The starting design is an 81-residue minibinder, and its target is a MazF-family toxin from a toxin-antitoxin system. Nothing here was measured: every structure and outcome is a computed prediction.

Target sequence: MDIKLKEIDKDTLEVGDVVGIARKVSYGWGLSFRHQLIIPAKITRITPKRTKFFTDKFGEHDKKEIFYECDGDAGNENYLAKSFKCLSDGIYELSELKRKDRISAISDEDLPEVAEHMKTMMKILEKYKEK

Starting binder sequence: GFKFDDKELKDLAKLLAKFASKKNAKYAKQLLKAARDGDDEKFNDAFSKFKSIVRKERGDKFNPNDVDQVYMFYEKIKERN

Structure prediction before any mutation:
Amino acid sequence: MDIKLKEIDKDTLEVGDVVGIARKVSYGWGLSFRHQLIIPAKITRITPKRTKFFTDKFGEHDKKEIFYECDGDAGNENYLAKSFKCLSDGIYELSELKRKDRISAISDEDLPEVAEHMKTMMKILEKYKEK
Amino acid sequence: GFKFDDKELKDLAKLLAKFASKKNAKYAKQLLKAARDGDDEKFNDAFSKFKSIVRKERGDKFNPNDVDQVYMFYEKIKERN
Repeated sequence: MDIKLKEIDKDTLEVGDVVGIARKVSYGWGLSFRHQLIIPAKITRITPKRTKFFTDKFGEHDKKEIFYECDGDAGNENYLAKSFKCLSDGIYELSELKRKDRISAISDEDLPEVAEHMKTMMKILEKYKEK
Repeated sequence: GFKFDDKELKDLAKLLAKFASKKNAKYAKQLLKAARDGDDEKFNDAFSKFKSIVRKERGDKFNPNDVDQVYMFYEKIKERN
């Protein structure tokens, strides 16, 4: 999917404007993922020389910071970043269940449903097992 | 429950230690207290000041993705569930 984030011209910004701040999602195994979270933040102050911008998240930003528009492709970028985080967190939690010997505690009632979701996921992932 | 528990505060302190200096120690303490109290306004105020000092100390080597990991962790705990 081709994602083209729109950069905001900082000279157009006013207090109260909402900007997108791109930040990496930590995945816990040292690999960067190609998509980032675009986090909306509201401008709370701009210095008189416009060398610093303050937002209601992440504090201050200098003039080099890239702000993105929160609409358009920002939604697609967020969706992919969150999807990878969900997968990454799920792998970690399953590993913890296995390590703590909690897999055998899954009830007879829950086990068939868990197994069916696992089958569906692994069918999608089959093409990534090789190479 | 937005208030950080003891384990979450310990993890936050470890992250803050990566950027600690004599000049920002006051704000690191304020960040931990605000997280314990669930006080978003005080956390954001202290973080802005903490980050400003980190920026000045690192100069051209400053990378907002590094120090903003502190804020990403705060938001993760604040929005858990």

The binder meets the target with its third and fourth helices. From helix 3, F47 rests on target F58, K51 hydrogen-bonds to the backbone of target F58 and E60, and R55 forms salt bridges with target E60 and D62 while also bonding to the E60 backbone. From helix 4, D68 pairs with target R23 and touches F58, Y71 lies against target K57 and F58, and M72 sits among target R23, I39 and F58. Binder K51 and K76 lie near positive target residues, R23 and K85 respectively.

Round 1. Rank K51L against the starting design: which binds the target more strongly?

Prediction: The starting design, by a wide margin. Leucine removes the positive charge near target R23, but it cannot donate lysine's hydrogen bonds to the backbone of target F58 and E60. The variant has no reliable placement on the target, which suggests that those bonds help anchor helix 3.

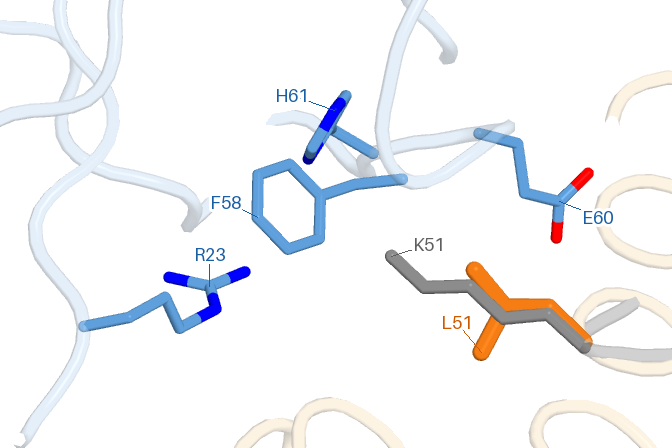
K51L laid onto the earlier design's pose, with the old side chain in gray, the new one in orange, and target R23, F58, E60 and H61 in blue. These views use one predicted model apiece and draw its polar contacts as dashes; the text counts only contacts that most of the models share.

Round 2. How does K29R look for binding?

Prediction: Unremarkable, with computed binding about the same. This position is on binder helix 2, where neither lysine nor arginine keeps up any contact with the target. The starting design remains the running best.

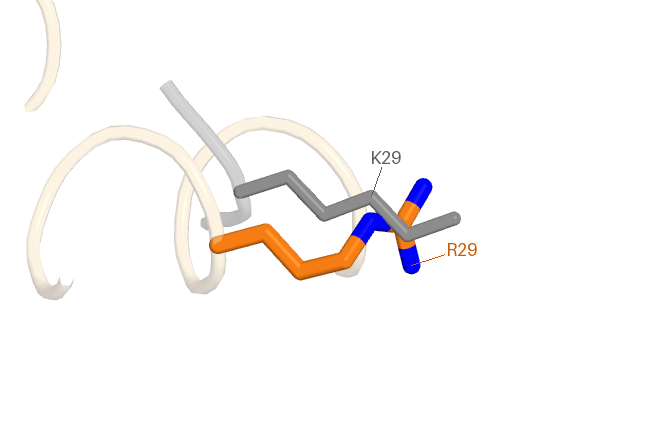
K29R, with no target residue near enough to be drawn.

Round 3. Does K76L leave the binder binding better or worse than the running best?

Prediction: Better. On helix 4, lysine holds a positive charge near target K85, whereas leucine nestles against target L37 and K85. Trading repulsion for nonpolar contact probably helps. Elsewhere, binder N44 and Q69 gain hydrogen bonds to the backbone of target D56 and K24 respectively, and binder M72 reaches target L37. K76L is carried forward.

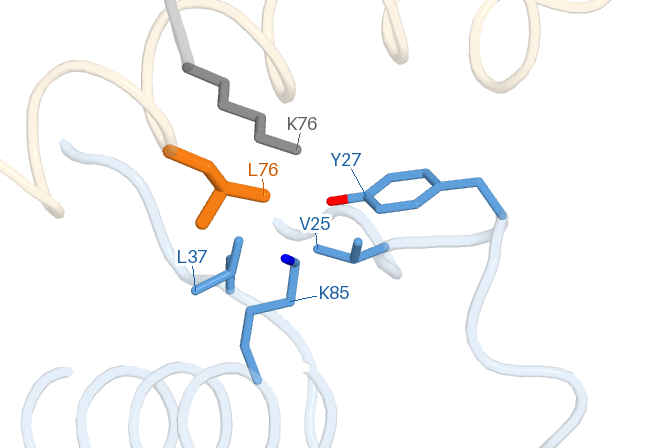
K76L beside target V25, Y27, L37 and K85.

Round 4. What's the verdict on L76H?

Prediction: Unfavourable, with weaker binding expected. Histidine touches target Y27 and K85 and hydrogen-bonds to the latter, but gives up leucine's contact with target L37. Binder E79 also loses the salt bridge it makes with target K82 in the running best. The new polar bond apparently does not repay these losses, and leucine stays.

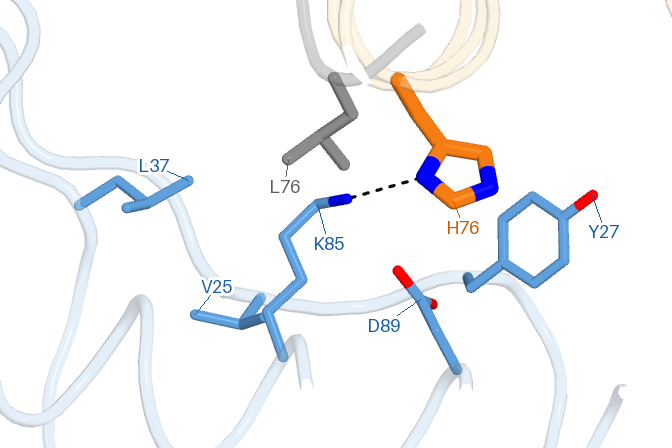
L76H among target V25, Y27, L37, K85 and D89.

Round 5. Which binds more strongly, the D68E variant or the running best?

Prediction: The running best, by far. Like aspartate, glutamate at this helix 4 position forms a salt bridge with target R23 and touches F58, but binder Q69 loses its bond to the backbone of target K24. The extra methylene may disturb a close fit, though the contacts alone hardly explain so large a drop.

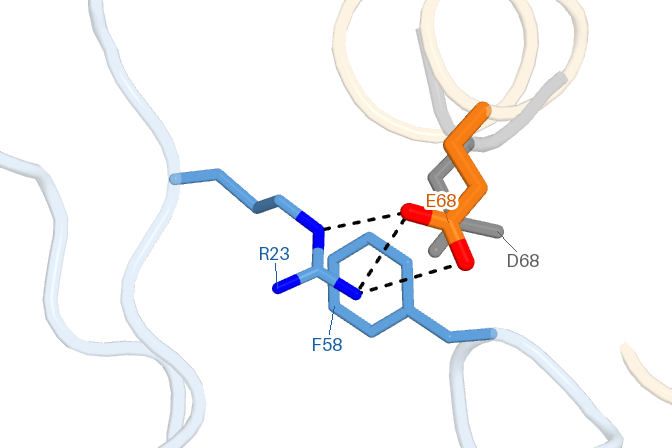
D68E with target R23 and F58.

Round 6. How does binding look with E79R?

Prediction: Essentially unchanged. Glutamate on helix 4 lies against target K82 in a salt bridge, while arginine puts a like charge beside it. Binder E75 meanwhile gains a salt bridge with target K57, which may offset the loss. The swap is not kept.

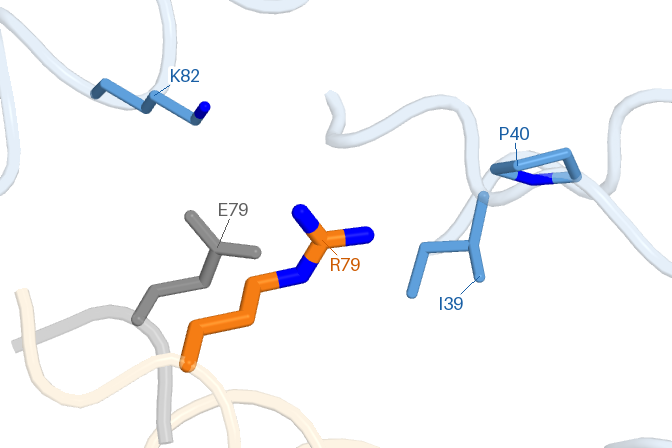
E79R near target I39, P40 and K82.

Round 7. Is binding better or worse with E79K than in the running best?

Prediction: Far worse. The salt bridge to target K82 goes, lysine finds no lasting partner, and the binder shifts. Binder N44 and Q69 lose their bonds to the target backbone, and binder L76 parts from target L37. Since arginine is tolerated here, charge reversal alone cannot be the reason; the wider rearrangement seems a likelier one.

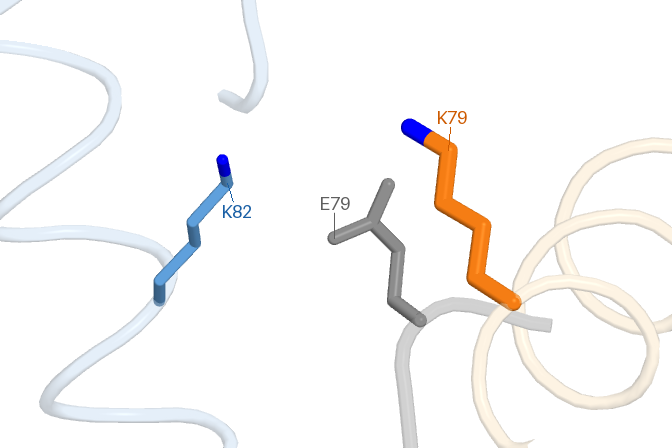
E79K and target K82.

Round 8. What's the verdict on E79D?

Prediction: Neutral, with modelled binding about level. The shorter aspartate keeps the salt bridge to target K82 without glutamate's close packing against it, so that packing appears to add little. The running best retains E79.

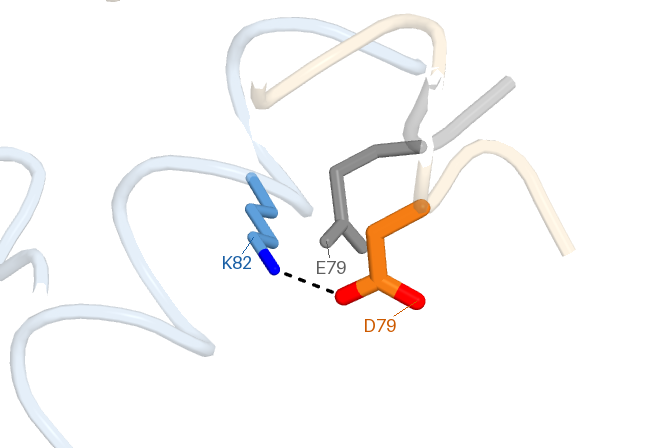
E79D and target K82.

Round 9. Rank K51G against the running best: which holds the target more tightly?

Prediction: The running best, by a long way. Glycine has no side chain to reach the backbone of target F58 and E60, and the variant cannot be placed with any certainty. Leucine and glycine both fare badly, which points to a need for lysine's long reach and hydrogen-bonding tip.

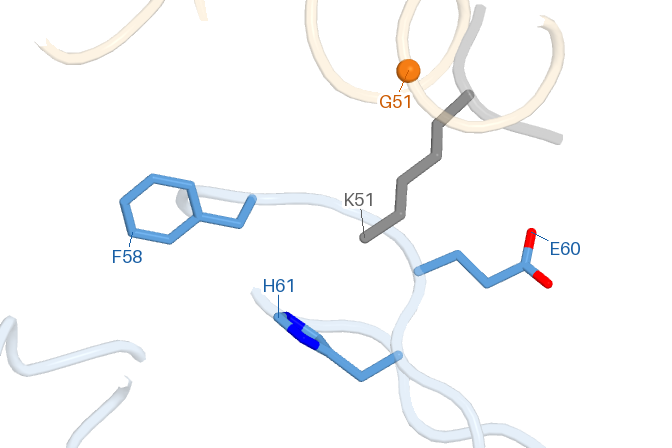
K51G with target F58, E60 and H61.

Round 10. How does S52A look for binding?

Prediction: Promising, as computed binding improves. Serine on helix 3 only grazes target E60, and alanine makes no persistent contact. However, binder R55 recovers its hydrogen bond to the backbone of target E60, present at the start but since lapsed. The benefit may be indirect, with alanine's preference for helices steadying this stretch. S52A is kept, making the running best K76L+S52A.

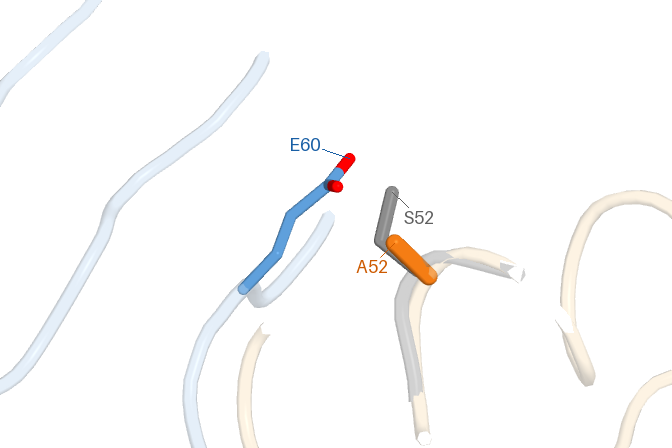
S52A beside target E60.

Round 11. Does F47W leave binding better or worse than in the running best?

Prediction: Neither; the two look about equal. Either aromatic ring leans from helix 3 onto target F58. With tryptophan, binder N44 loses its bond to the backbone of target D56, and binder K78 comes near the like charge of target K57. The larger ring brings no evident benefit, and phenylalanine stays.

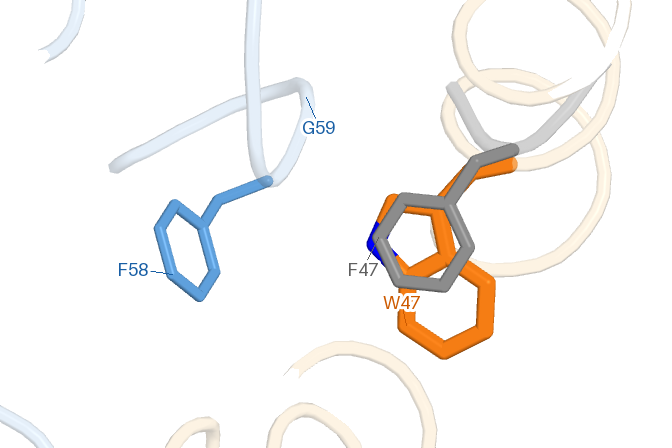
F47W with target F58 and G59.

Round 12. What's the verdict on Y71Q?

Prediction: Favourable, with stronger binding expected. Glutamine on helix 4 preserves tyrosine's contacts with target K57 and F58 and adds a hydrogen bond to the F58 backbone. Binder N44 and E75 also settle against target K57. A slimmer, flexible amide seems to suit this loop better than a bulky ring. The running best becomes K76L+S52A+Y71Q.

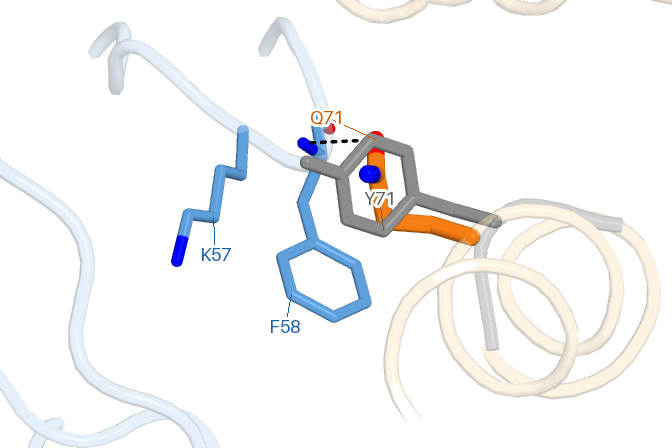
Y71Q with target K57 and F58.

Round 13. Rank D68E, made on this new background, against the running best: which binds more strongly?

Prediction: The running best, again by a large margin. Both acids pair with target R23 and touch F58, and this time nothing is lost elsewhere, so the contacts do not explain the result. Its recurrence suggests that side-chain length matters at binder position 68.

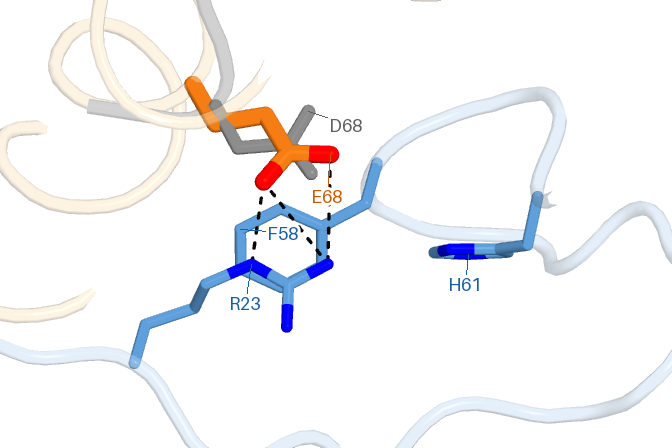
D68E with target R23, F58 and H61.

Round 14. How does binding look with S48N?

Prediction: Much the same. Serine on helix 3 only brushes target G59, while the larger asparagine sits against it. The closer contact apparently adds little, and the swap is not carried forward.

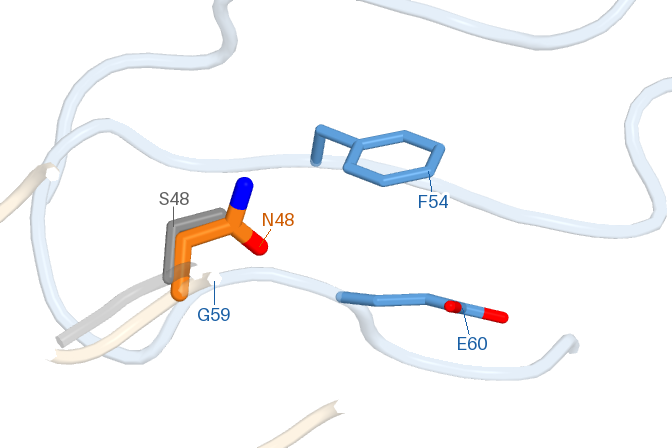
S48N near target F54, G59 and E60.

Round 15. Does the binder bind better or worse than the running best with D68N?

Prediction: Far worse. Asparagine is about the size of aspartate but has no charge for a salt bridge with target R23, and no dependable bound arrangement emerges. Together with the glutamate results, this implies that the position needs both a negative charge and a short side chain.

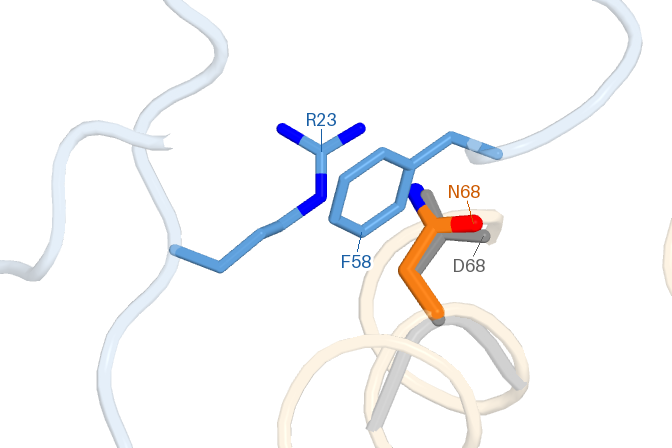
D68N laid onto the earlier design's pose, with target R23 and F58.

Round 16. What's the verdict on M72E?

Prediction: Unfavourable, as modelled binding weakens. Glutamate on helix 4 touches the same target residues as methionine: R23, L37, I39 and F58. Apart from the arginine these are nonpolar, so burying a charge among them is probably costly. Binder K7 gains a salt bridge with target E93, but binder Q69 loses its bond to the backbone of target K24. Methionine stays.

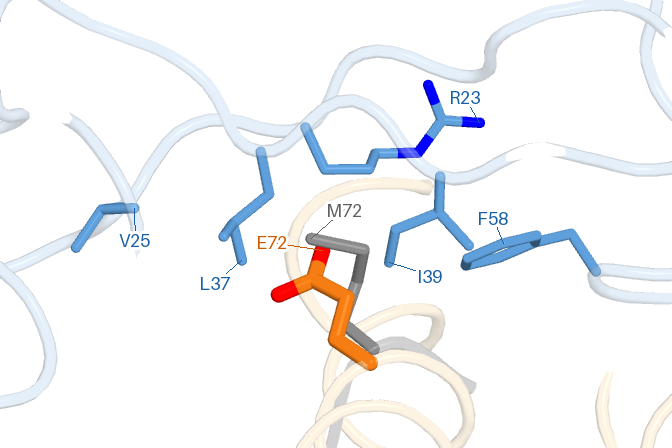
M72E among target R23, V25, L37, I39 and F58.

Round 17. Which binds more strongly, the N44Q variant or the running best?

Prediction: Neither; they look equivalent. Asparagine on helix 3 touches target D56 and K57 and hydrogen-bonds to the D56 backbone, whereas glutamine keeps only the K57 contact. The link to D56 therefore seems dispensable, though the running best keeps N44.

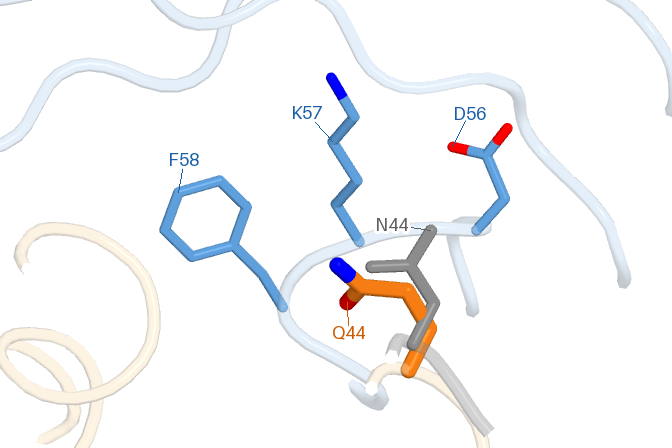
N44Q with target D56, K57 and F58.

Round 18. How does Q71E look for binding?

Prediction: Very poor, with computed binding deteriorating sharply. Glutamate still lies against target K57 and F58, but the hydrogen bond to the F58 backbone is gone. Glutamine's amide can donate to a backbone carbonyl and a carboxylate cannot, so the swap may strand a charge beside the loop, even with target K57 nearby. Glutamine stays.

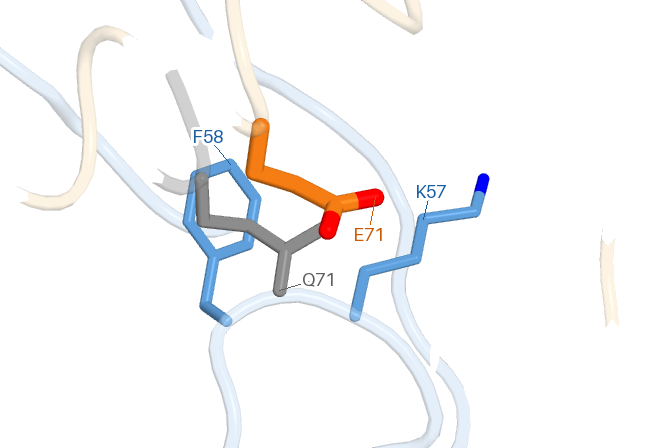
Q71E with target K57 and F58.

Round 19. Does Q69E leave binding better or worse than in the running best?

Prediction: Worse. Glutamine on helix 4 hydrogen-bonds to the backbone of target K24, while glutamate holds no stable contact. Binder R55 also loses its bond to the backbone of target E60. Replacing a hydrogen-bond donor with an acid is again a plausible cause, and the swap is dropped.

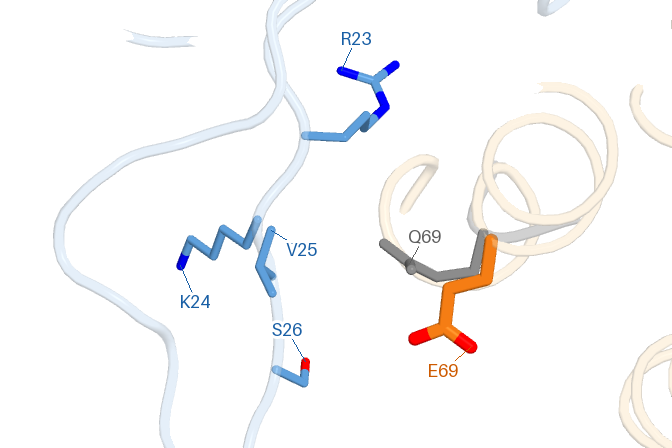
Q69E near target R23, K24, V25 and S26.

The best design overall is K76L+S52A+Y71Q. It is predicted to bind far better than the starting design, and its interface is modelled with confidence.

Final binder sequence: GFKFDDKELKDLAKLLAKFASKKNAKYAKQLLKAARDGDDEKFNDAFSKFKAIVRKERGDKFNPNDVDQVQMFYELIKERN

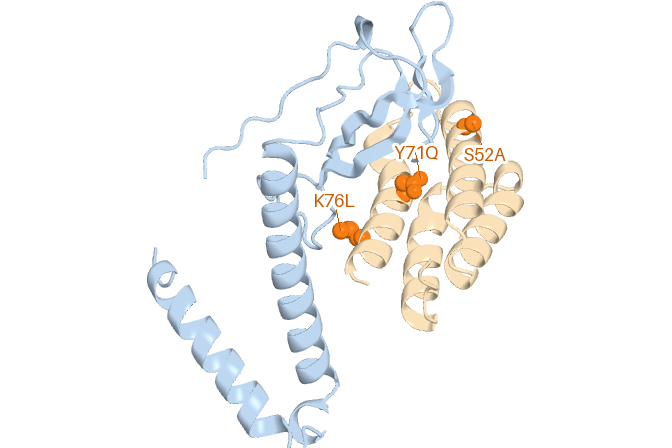
The whole final complex, with the target in pale blue, the binder in pale orange, and the side chains changed by K76L+S52A+Y71Q as orange spheres.

The predictions favour a binder that surrounds target F58 and hydrogen-bonds to the nearby backbone. Lysine at binder position 51 and glutamine at 71 appear central to this, with binder R55 engaging target E60 and an aromatic ring at 47, phenylalanine or tryptophan, resting on F58. Facing target R23, they favour a short acid, aspartate, at binder position 68, with glutamine at 69 reaching the backbone of target K24.

Toward target V25, L37 and I39, the preference is for nonpolar side chains: methionine at binder position 72 and leucine at 76. Alanine is favoured over serine at 52, apparently for indirect reasons. Binder positions 29, 44 and 48 tolerate the modest swaps tried, and 79 accepts either acid or arginine.

The changes to avoid, on these predictions, are replacing binder K51 with leucine or glycine, lengthening or neutralising D68, placing glutamate at 69, 71 or 72, using lysine or histidine at 76, and putting lysine at 79. Although this face of the target carries several positive charges, added acids are not automatically welcome: its backbone appears to want hydrogen-bond donors, and its nonpolar patch nonpolar partners.